Editing a nanobody against a Tessaracoccus 4'-phosphopantetheinyl transferase domain-containing protein

Target sequence: MAVDVWWADLRSADVERAAELPAAERARLEELDASADRGRRLLGALLLQEALRTARGLPPGAAVELDRTCETCGGPHGRPRPSDGLGPFVSVSHSGLLVAVAASYQAAVGVDVQRTAAAGKTWDWVVAEARFKAGLPEGAGTVLQLDPPLAGYTAALTVAADEAQVVHHWPRA

Starting nanobody: QVQLVESGGGLVQAEGSLRLSCLVSGDVFFDDDAGWYRQAPGKQREFVARINDDGLIGYADSVRGRFTISKDNSKKTLYLQMGSLQPEDTAVYYCRLFDDGDYWGQGTQVTVSS

Modelled complex:
């Protein structure tokens, strides 16, 4: 099965585009004081909306409401999912200058990107985080090494399925 | 330079509570992966709790329901609220920030007496 992965670069962030987000997503940006953290959160939210529009065949400017309710405690720190329950499964990650979004209708997915700190340790970290984001126990699912669009980053995709292939969507100029 | 400083450790009786704090300073993104780890005498360092870059929270099975991780972005501070403490929770507790580097604090001792 194929899993779609989108990439964006923080240097392309535009604060004015916050108006494109659903109101609940805009409110989450206002929780952050540091402008760099807000920029990464904004870019992640925008890329997630673009991924959802593409996956659902929606027109430009359409917005998909998200549910972030934690399955364990009911707090607002859970995995993002479309509120209408119509999918796709999604996962978002950011580190340094990069943001990644993964989506699949067929299986739960997790993505994690990190600036490479040390060989081997960063890989083990991103795999574990990606598995956690997909709701998978240790050792479960399919792990794919991603090829980030900037040097110096390590990224993994996990999929709650026996096999998968990645379709990359690179940043626009 | 990046610096992580834990505080709030100490001696507490069983069934007691403590709140650990980790103040993060320096040129780092705070809205990134963060967590708490611990190392008991004679044991390897083990995971306790995490909050990742999209706000998802996870706990080790041994502390689920008793410990709560949170953060205050305006103060760049990570917290661990520890309740229903048991002697088995005795350890040095470390905060960790995984950003464009892997950063650790020096640790704070938690001792739970029976």
């Amino acid at each position: 099965m194929a899993v779609d992965v989108w990439w964006a670069d923080l240097r392309s962030a535009d604060v004015e585009r916050a108006a494109e987000l659903p109101a609940a997503e805009r409110a989450r940006l206002e929780e952050l004081d540091a402008s760099a953290d807000r920029g990464r959160r904004l870019l992640g939210a925008l890329l997630l909306q673009e991924a959802l529009r593409t996956a659902r065949g929606l027109p430009p400017g359409a917005a998909v409401e998200l549910d972030r309710t934690c399955e364990t405690c009911g707090g607002p720190h859970g995995r993002p999912r479309p509120s209408d329950g119509l999918g796709p499964f999604v996962s978002v990650s950011h580190s340094g200058l990069l943001v990644a979004v993964a989506a699949s209708y067929q299986a739960a997915v997790g993505v994690d990107v990190q600036r490479t700190a040390a060989a081997g340790k960063t890989w083990d970290w991103v795999v574990a985080e990606a598995r956690f984001k997909a709701g998978l126990p240790e050792g479960a699912g399919t792990v794919l090494q991603l090829d980030p669009p900037l040097a110096g980053y390590t990224a993994a995709l996990t999929v709650a399925a026996d096999e998968a292939q990645v379709v990359h969507h690179w940043p626009r100029a | 330079q990046v610096q992580l400083v834990e505080s709030g450790g100490g001696l507490v009786q069983a069934e007691g509570s403590l709140r650990l704090s980790c103040l993060v300073s320096g040129d780092v993104f705070f809205d990134d992966d963060a967590g708490w780890y611990r190392q008991a005498p004679g044991k390897q360092r083990e995971f306790v709790a995490r909050i990742n870059d999209d706000g998802l929270i996870g706990y080790a099975d041994s502390v689920r329901g008793r410990f709560t991780i949170s953060k205050d972005n305006s103060k760049k501070t990570l917290y661990l609220q520890m309740g229903s403490l048991q002697p088995e929770d005795t350890a040095v507790y470390y905060c960790r920030l995984f950003d464009d580097g892997d950063y650790w604090g020096q640790g704070t001792q938690v001792t739970v007496s029976s």

The site combined target helices (Arg28, Ala36 to Arg41, Lys121 to Lys133), strands (around His94 and Gln114) and loops, including His77 to Pro80. Residues are numbered sequentially along each chain, not by an antibody scheme. All structures and effects came from comparing computed models, and none was measured.

Round 1 introduced F29Y+D33Y+N52D, and predicted affinity came out ahead of the starting design. In CDR1, Asp33 had hydrogen-bonded to target Gln114 and Trp125 but sat near the target's acidic Asp112 and Glu129. Tyr33 instead lay against Trp125 and Glu129, plausibly easing repulsion. Tyr29 kept the phenylalanine's contacts with target Ala36 and Arg40, while Asp52 in CDR2 brought a new negative charge near Glu129. No edit could be credited alone, and all three entered the working design.

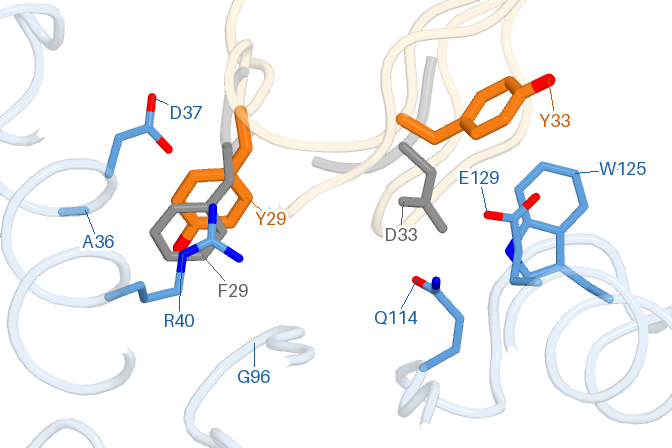
D33Y and F29Y near target Trp125, Glu129, Ala36 and Arg40, with old side chains gray, new ones orange and target residues blue. Only one of the repeated predictions is pictured each time, with dashes for its possible hydrogen bonds; some don't hold up in repeat predictions, and the text doesn't count them.

In round 2, I57V+F98V seemed to enhance predicted affinity. Binder Val57 retained the isoleucine's contact and backbone hydrogen bond with target His77. In CDR3, Val98 stayed against target Trp125 and exchanged Gln114 for Lys121. The backbone at binder Phe30 and Asp31 also gained hydrogen bonds to target Asp37, so the benefit may have been partly indirect. Both edits were kept.

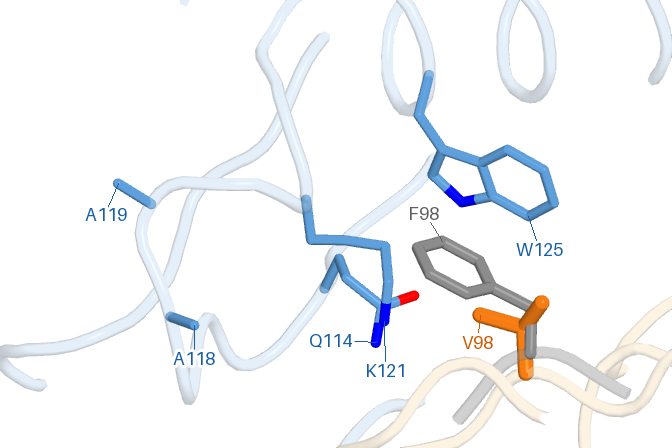
F98V among target Gln114, Lys121 and Trp125.

Round 3 applied D31W+G58R+D99E, and the computed outcome was a decline. Binder Asp31 had touched target Leu32 and Asp37 and paired with Arg41, whereas tryptophan only grazed the surface. Glu99 lost backbone hydrogen bonds to target Gln114 and Lys121. Arg58 gained a salt bridge to target Glu129, but the pose shifted and binder Tyr29 lost its contacts. The edits were dropped.

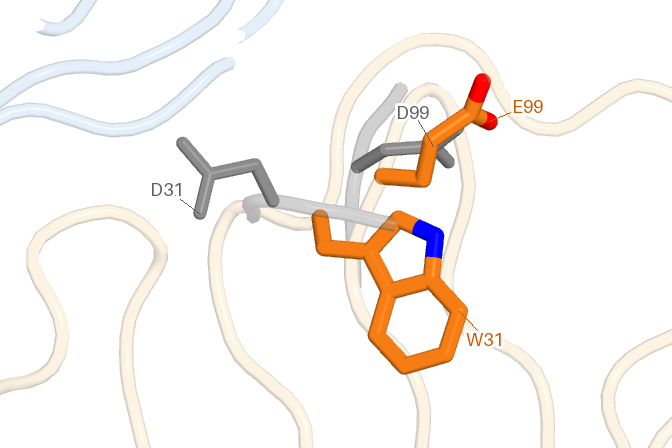
D31W and D99E, with the old binder laid onto the new pose.

With G55K in round 4, the modelled hold on the target loosened sharply. Binder Gly55 had lain just within reach of target Arg28, Arg41 and His77. The variant could not be placed reliably, so crowding and repulsion from those arginines were only possible explanations. Glycine stayed.

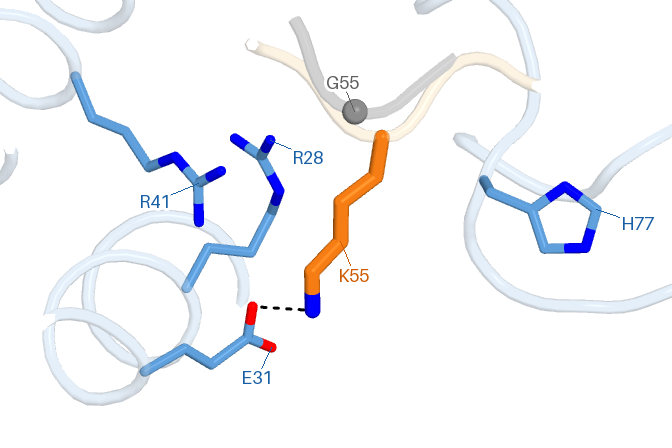
G55K beside target Arg28, Glu31, Arg41 and His77.

Predicted binding strength for round 5, D53T+D99L+D100Y, was far lower than for the working design. Binder Asp53 had hydrogen-bonded to target Ser93 and the His94 backbone and formed a salt bridge with Lys133. Threonine merely rested against His94. Leu99 lost the backbone bonds to target Gln114 and Lys121, and Tyr100 replaced a salt bridge to target Arg115 with simple contact. These polar losses probably outweighed any relief from removing a charge near target Asp112.

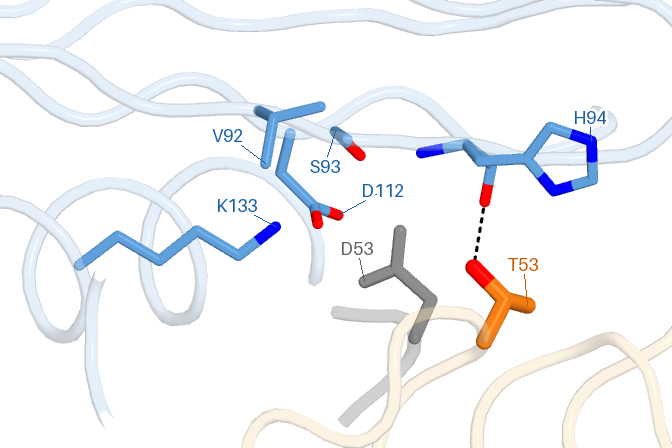
D53T near target Ser93, His94, Asp112 and Lys133.

In round 6, the computed affinity of D52E+D100L+D102T came out far behind the working design. Binder Asp52 had been close to target Glu129, Asp100 had paired with target Arg115, and Asp102 had only brushed target Lys121. Leucine could not keep that ion pair, and a longer acid at 52 might have increased repulsion, but no dependable structure emerged to check either idea.

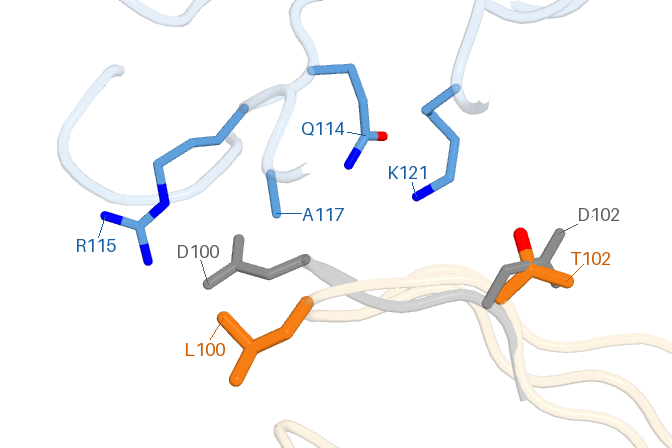
D100L and D102T near target Arg115 and Lys121, with the variant laid onto the earlier pose.

Y29L+V57I+D100T, in round 7, seemed to diminish predicted affinity greatly. Leu29 failed to reproduce the tyrosine's fit against target Ala36 and Arg40, and Thr100 gave up the salt bridge to target Arg115. Ile57 met target His77 just as valine had. The visible losses thus lay in CDR1 and CDR3, and included CDR1's backbone bonds to target Asp37. Nothing was kept.

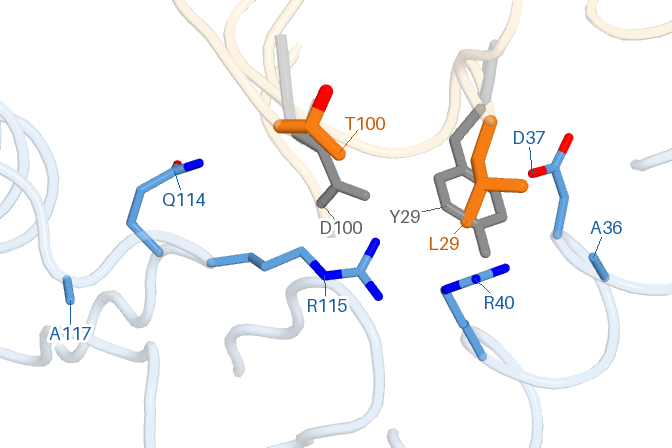
Y29L and D100T with target Ala36, Arg40 and Arg115.

Round 8 made the single edit L56W, and the result was a steep decline in modelled binding. Tryptophan touched the same target residues as leucine: Gly78, Arg79, Phe132 and Lys133. However, binder Phe30 and Asp31 lost their backbone bonds to target Asp37, suggesting that making room for the large ring disturbed the fit elsewhere.

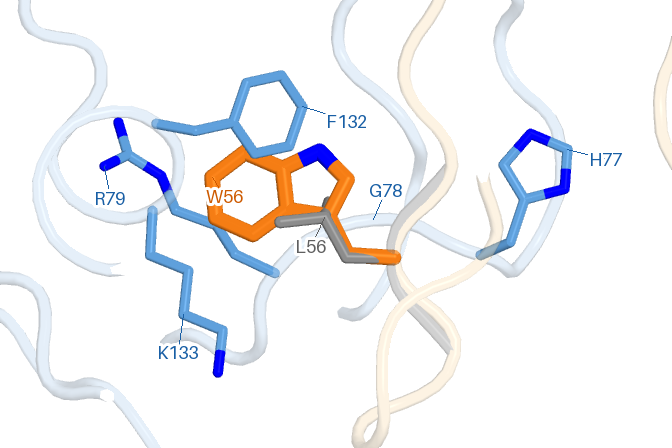
L56W against target Gly78, Arg79, Phe132 and Lys133.

With Y29N+D52N+V57I in round 9, the predicted hold loosened greatly. Asn29 hydrogen-bonded to target Arg40 and Asn52 to target Glu129, but Ile57 lacked the backbone bond to target His77. Binder Asp32 and Asp54 also lost salt bridges to target Arg40 and Arg28, respectively. The new hydrogen bonds apparently did not repay those losses.

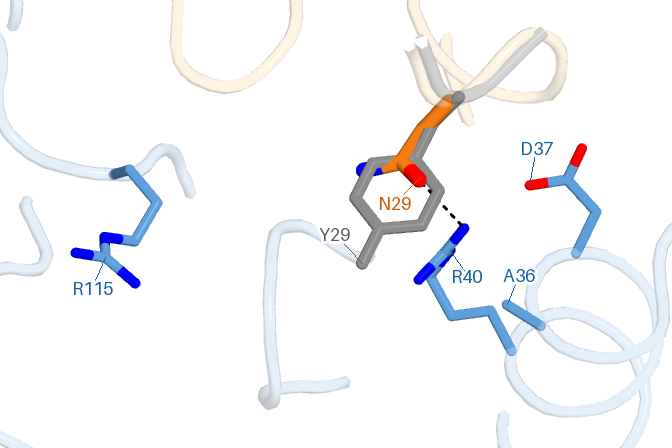
Y29N near target Ala36, Asp37 and Arg40.

Computed binding strength for round 10, L56I+G101Y+D102R, was much lower than for the working design. Ile56 kept target Gly78 and Arg79 but left Phe132 and Lys133. Tyr101 reached target Ala117, where glycine had made no lasting contact, and Arg102 lost the aspartate's faint touch on target Lys121. Hydrogen bonds to target Glu31, Asp37 and His94 disappeared elsewhere. This round alone could not assign the cost.

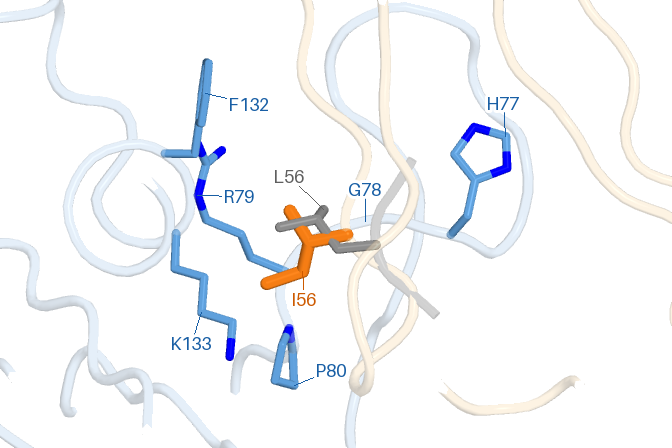
L56I beside target Gly78, Arg79, Phe132 and Lys133.

In round 11, the predicted affinity of F30S+D31S came out far behind. Ser30 hydrogen-bonded to target Asp37, as the Phe30 backbone had, but Ser31 kept none of the aspartate's contacts, including its salt bridge to target Arg41. Binder Tyr29 and Asp32 both lost their interactions with target Arg40, suggesting that this stretch of CDR1 worked as a unit. The round 2 design still stood.

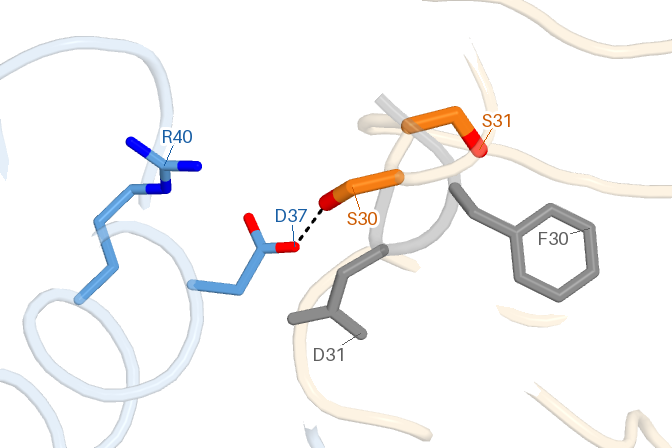
F30S and D31S near target Asp37 and Arg40, with the old binder laid onto the new pose.

L56I alone, in round 12, seemed to enhance modelled affinity. Isoleucine kept target Gly78, Arg79 and Phe132 while releasing Lys133. Binder Asp52 now lay against Phe132, clear of target Glu129, and the Asp31 backbone gained a bond to target His94. A differently branched side chain of equal size may have let its neighbours settle better. The edit joined the working design, and implied that round 10's decline involved its CDR3 edits.

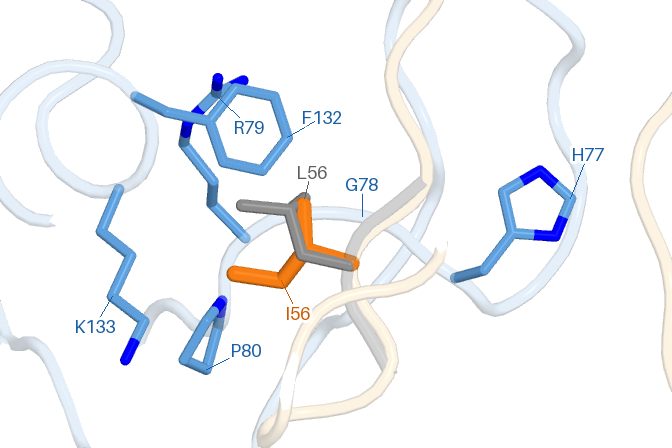
L56I between the target's His77 to Pro80 loop and Phe132.

Round 13 changed the binder by Y33I, and predicted binding declined sharply. Isoleucine still touched target Trp125 and Glu129, so the local contacts did not explain the drop. Elsewhere, CDR1 lost contacts with target Ala36 and Leu32, and binder Asp31 and Asp52 sat near the like charges of target Asp37 and Glu129. The tyrosine ring may have helped seat the loop, and it was retained.

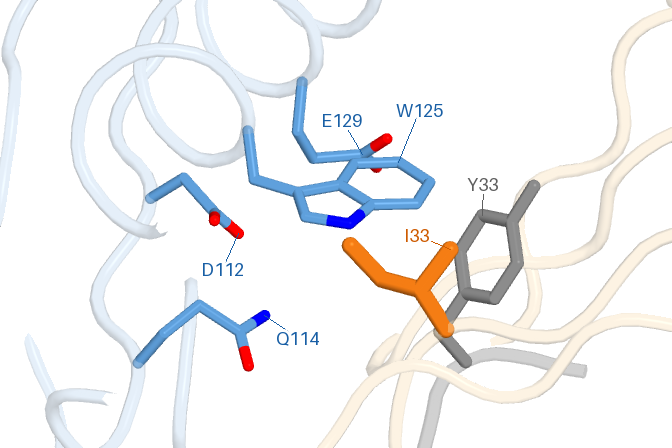
Y33I among target Asp112, Gln114, Trp125 and Glu129.

With I56L+V57I in round 14, the computed hold loosened. Leu56 regained target Lys133, but binder Asp52 left target Phe132 and again approached Glu129. Ile57 preserved the contacts with target His77. This largely mirrored round 12, so the return to leucine could have accounted for the loss without any cost from position 57.

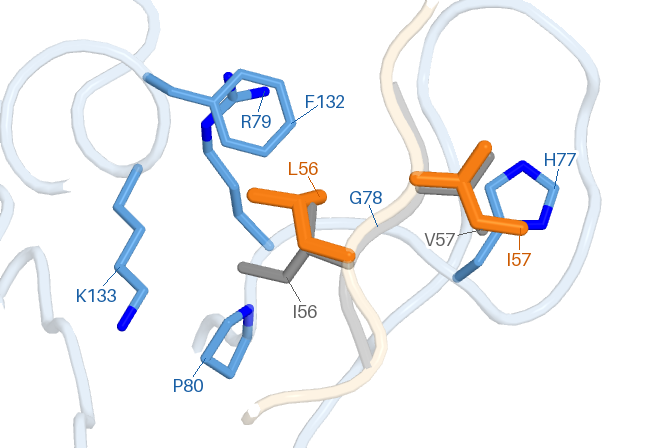
I56L and V57I near target His77, Arg79, Phe132 and Lys133.

Predicted binding strength for round 15, R50Y+D54R, was far lower than for the working design. Binder Arg50 had paired with target Glu129 and leaned on Phe132, while Asp54 had paired with target Arg28 and Arg68. Removing one charge and reversing the other probably spoiled that complementarity, although the variant gave no trustworthy pose.

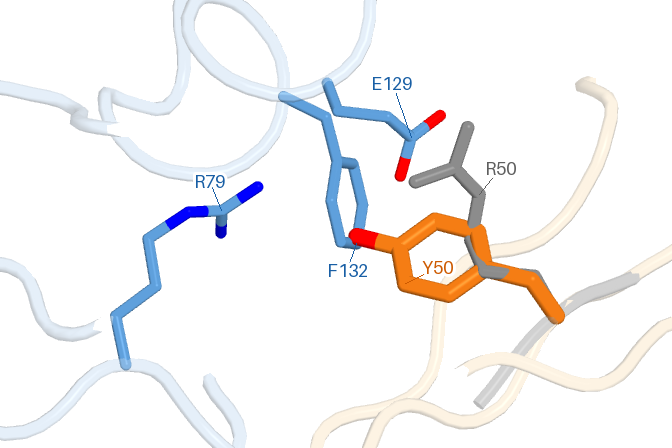
R50Y near target Arg79, Glu129 and Phe132, with the variant laid onto the earlier pose.

In round 16, the modelled affinity of D52H came out far behind the working design. Aspartate had rested on target Phe132, whereas histidine touched Glu129, Phe132 and Lys133 and hydrogen-bonded to Glu129. These richer contacts did not explain the decline, and the edit was dropped.

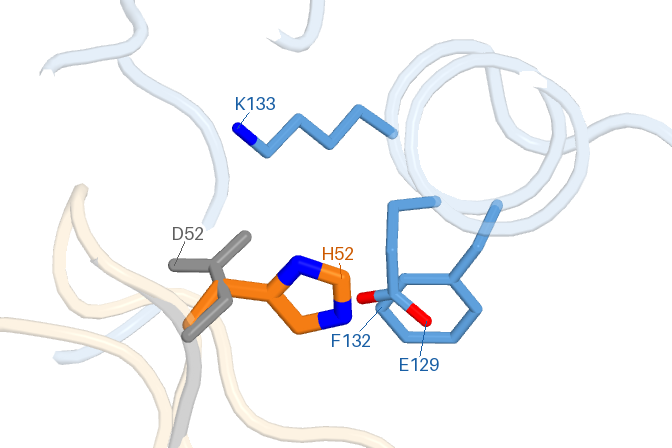
D52H beside target Glu129, Phe132 and Lys133.

The best design was that of round 12, carrying F29Y+D33Y+N52D+L56I+V57I+F98V. It was predicted to bind far better than the start, with a confidently modelled interface.

Final sequence: QVQLVESGGGLVQAEGSLRLSCLVSGDVYFDDYAGWYRQAPGKQREFVARIDDDGIVGYADSVRGRFTISKDNSKKTLYLQMGSLQPEDTAVYYCRLVDDGDYWGQGTQVTVSS

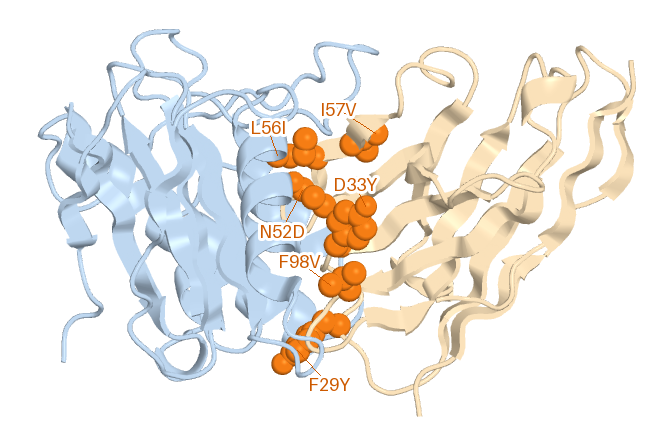
The final complex, with the target pale blue, the binder pale orange and side chains that differ from the start as orange spheres.

Overall, the predictions favored binder acids facing the target's basic residues: Asp31 with Arg41, Asp32 with Arg40, Asp53 with Lys133, Asp54 with Arg28 and Arg68, and Asp100 with Arg115. Binder Arg50 supplied the opposite pairing with target Glu129. They also favored an aromatic ring at binder position 29 over target Ala36 and Arg40, and valines at 57 and 98 against target His77 and Trp125. Those preferences rested on contacts and combined edits. Single edits gave firmer support to binder Tyr33, Asp52, Gly55 and Ile56. The changes to avoid, by these predictions, were isoleucine at 33, histidine at 52, lysine at 55, tryptophan at 56, and combinations that removed salt bridges or unseated CDR1, even when they added contacts of their own.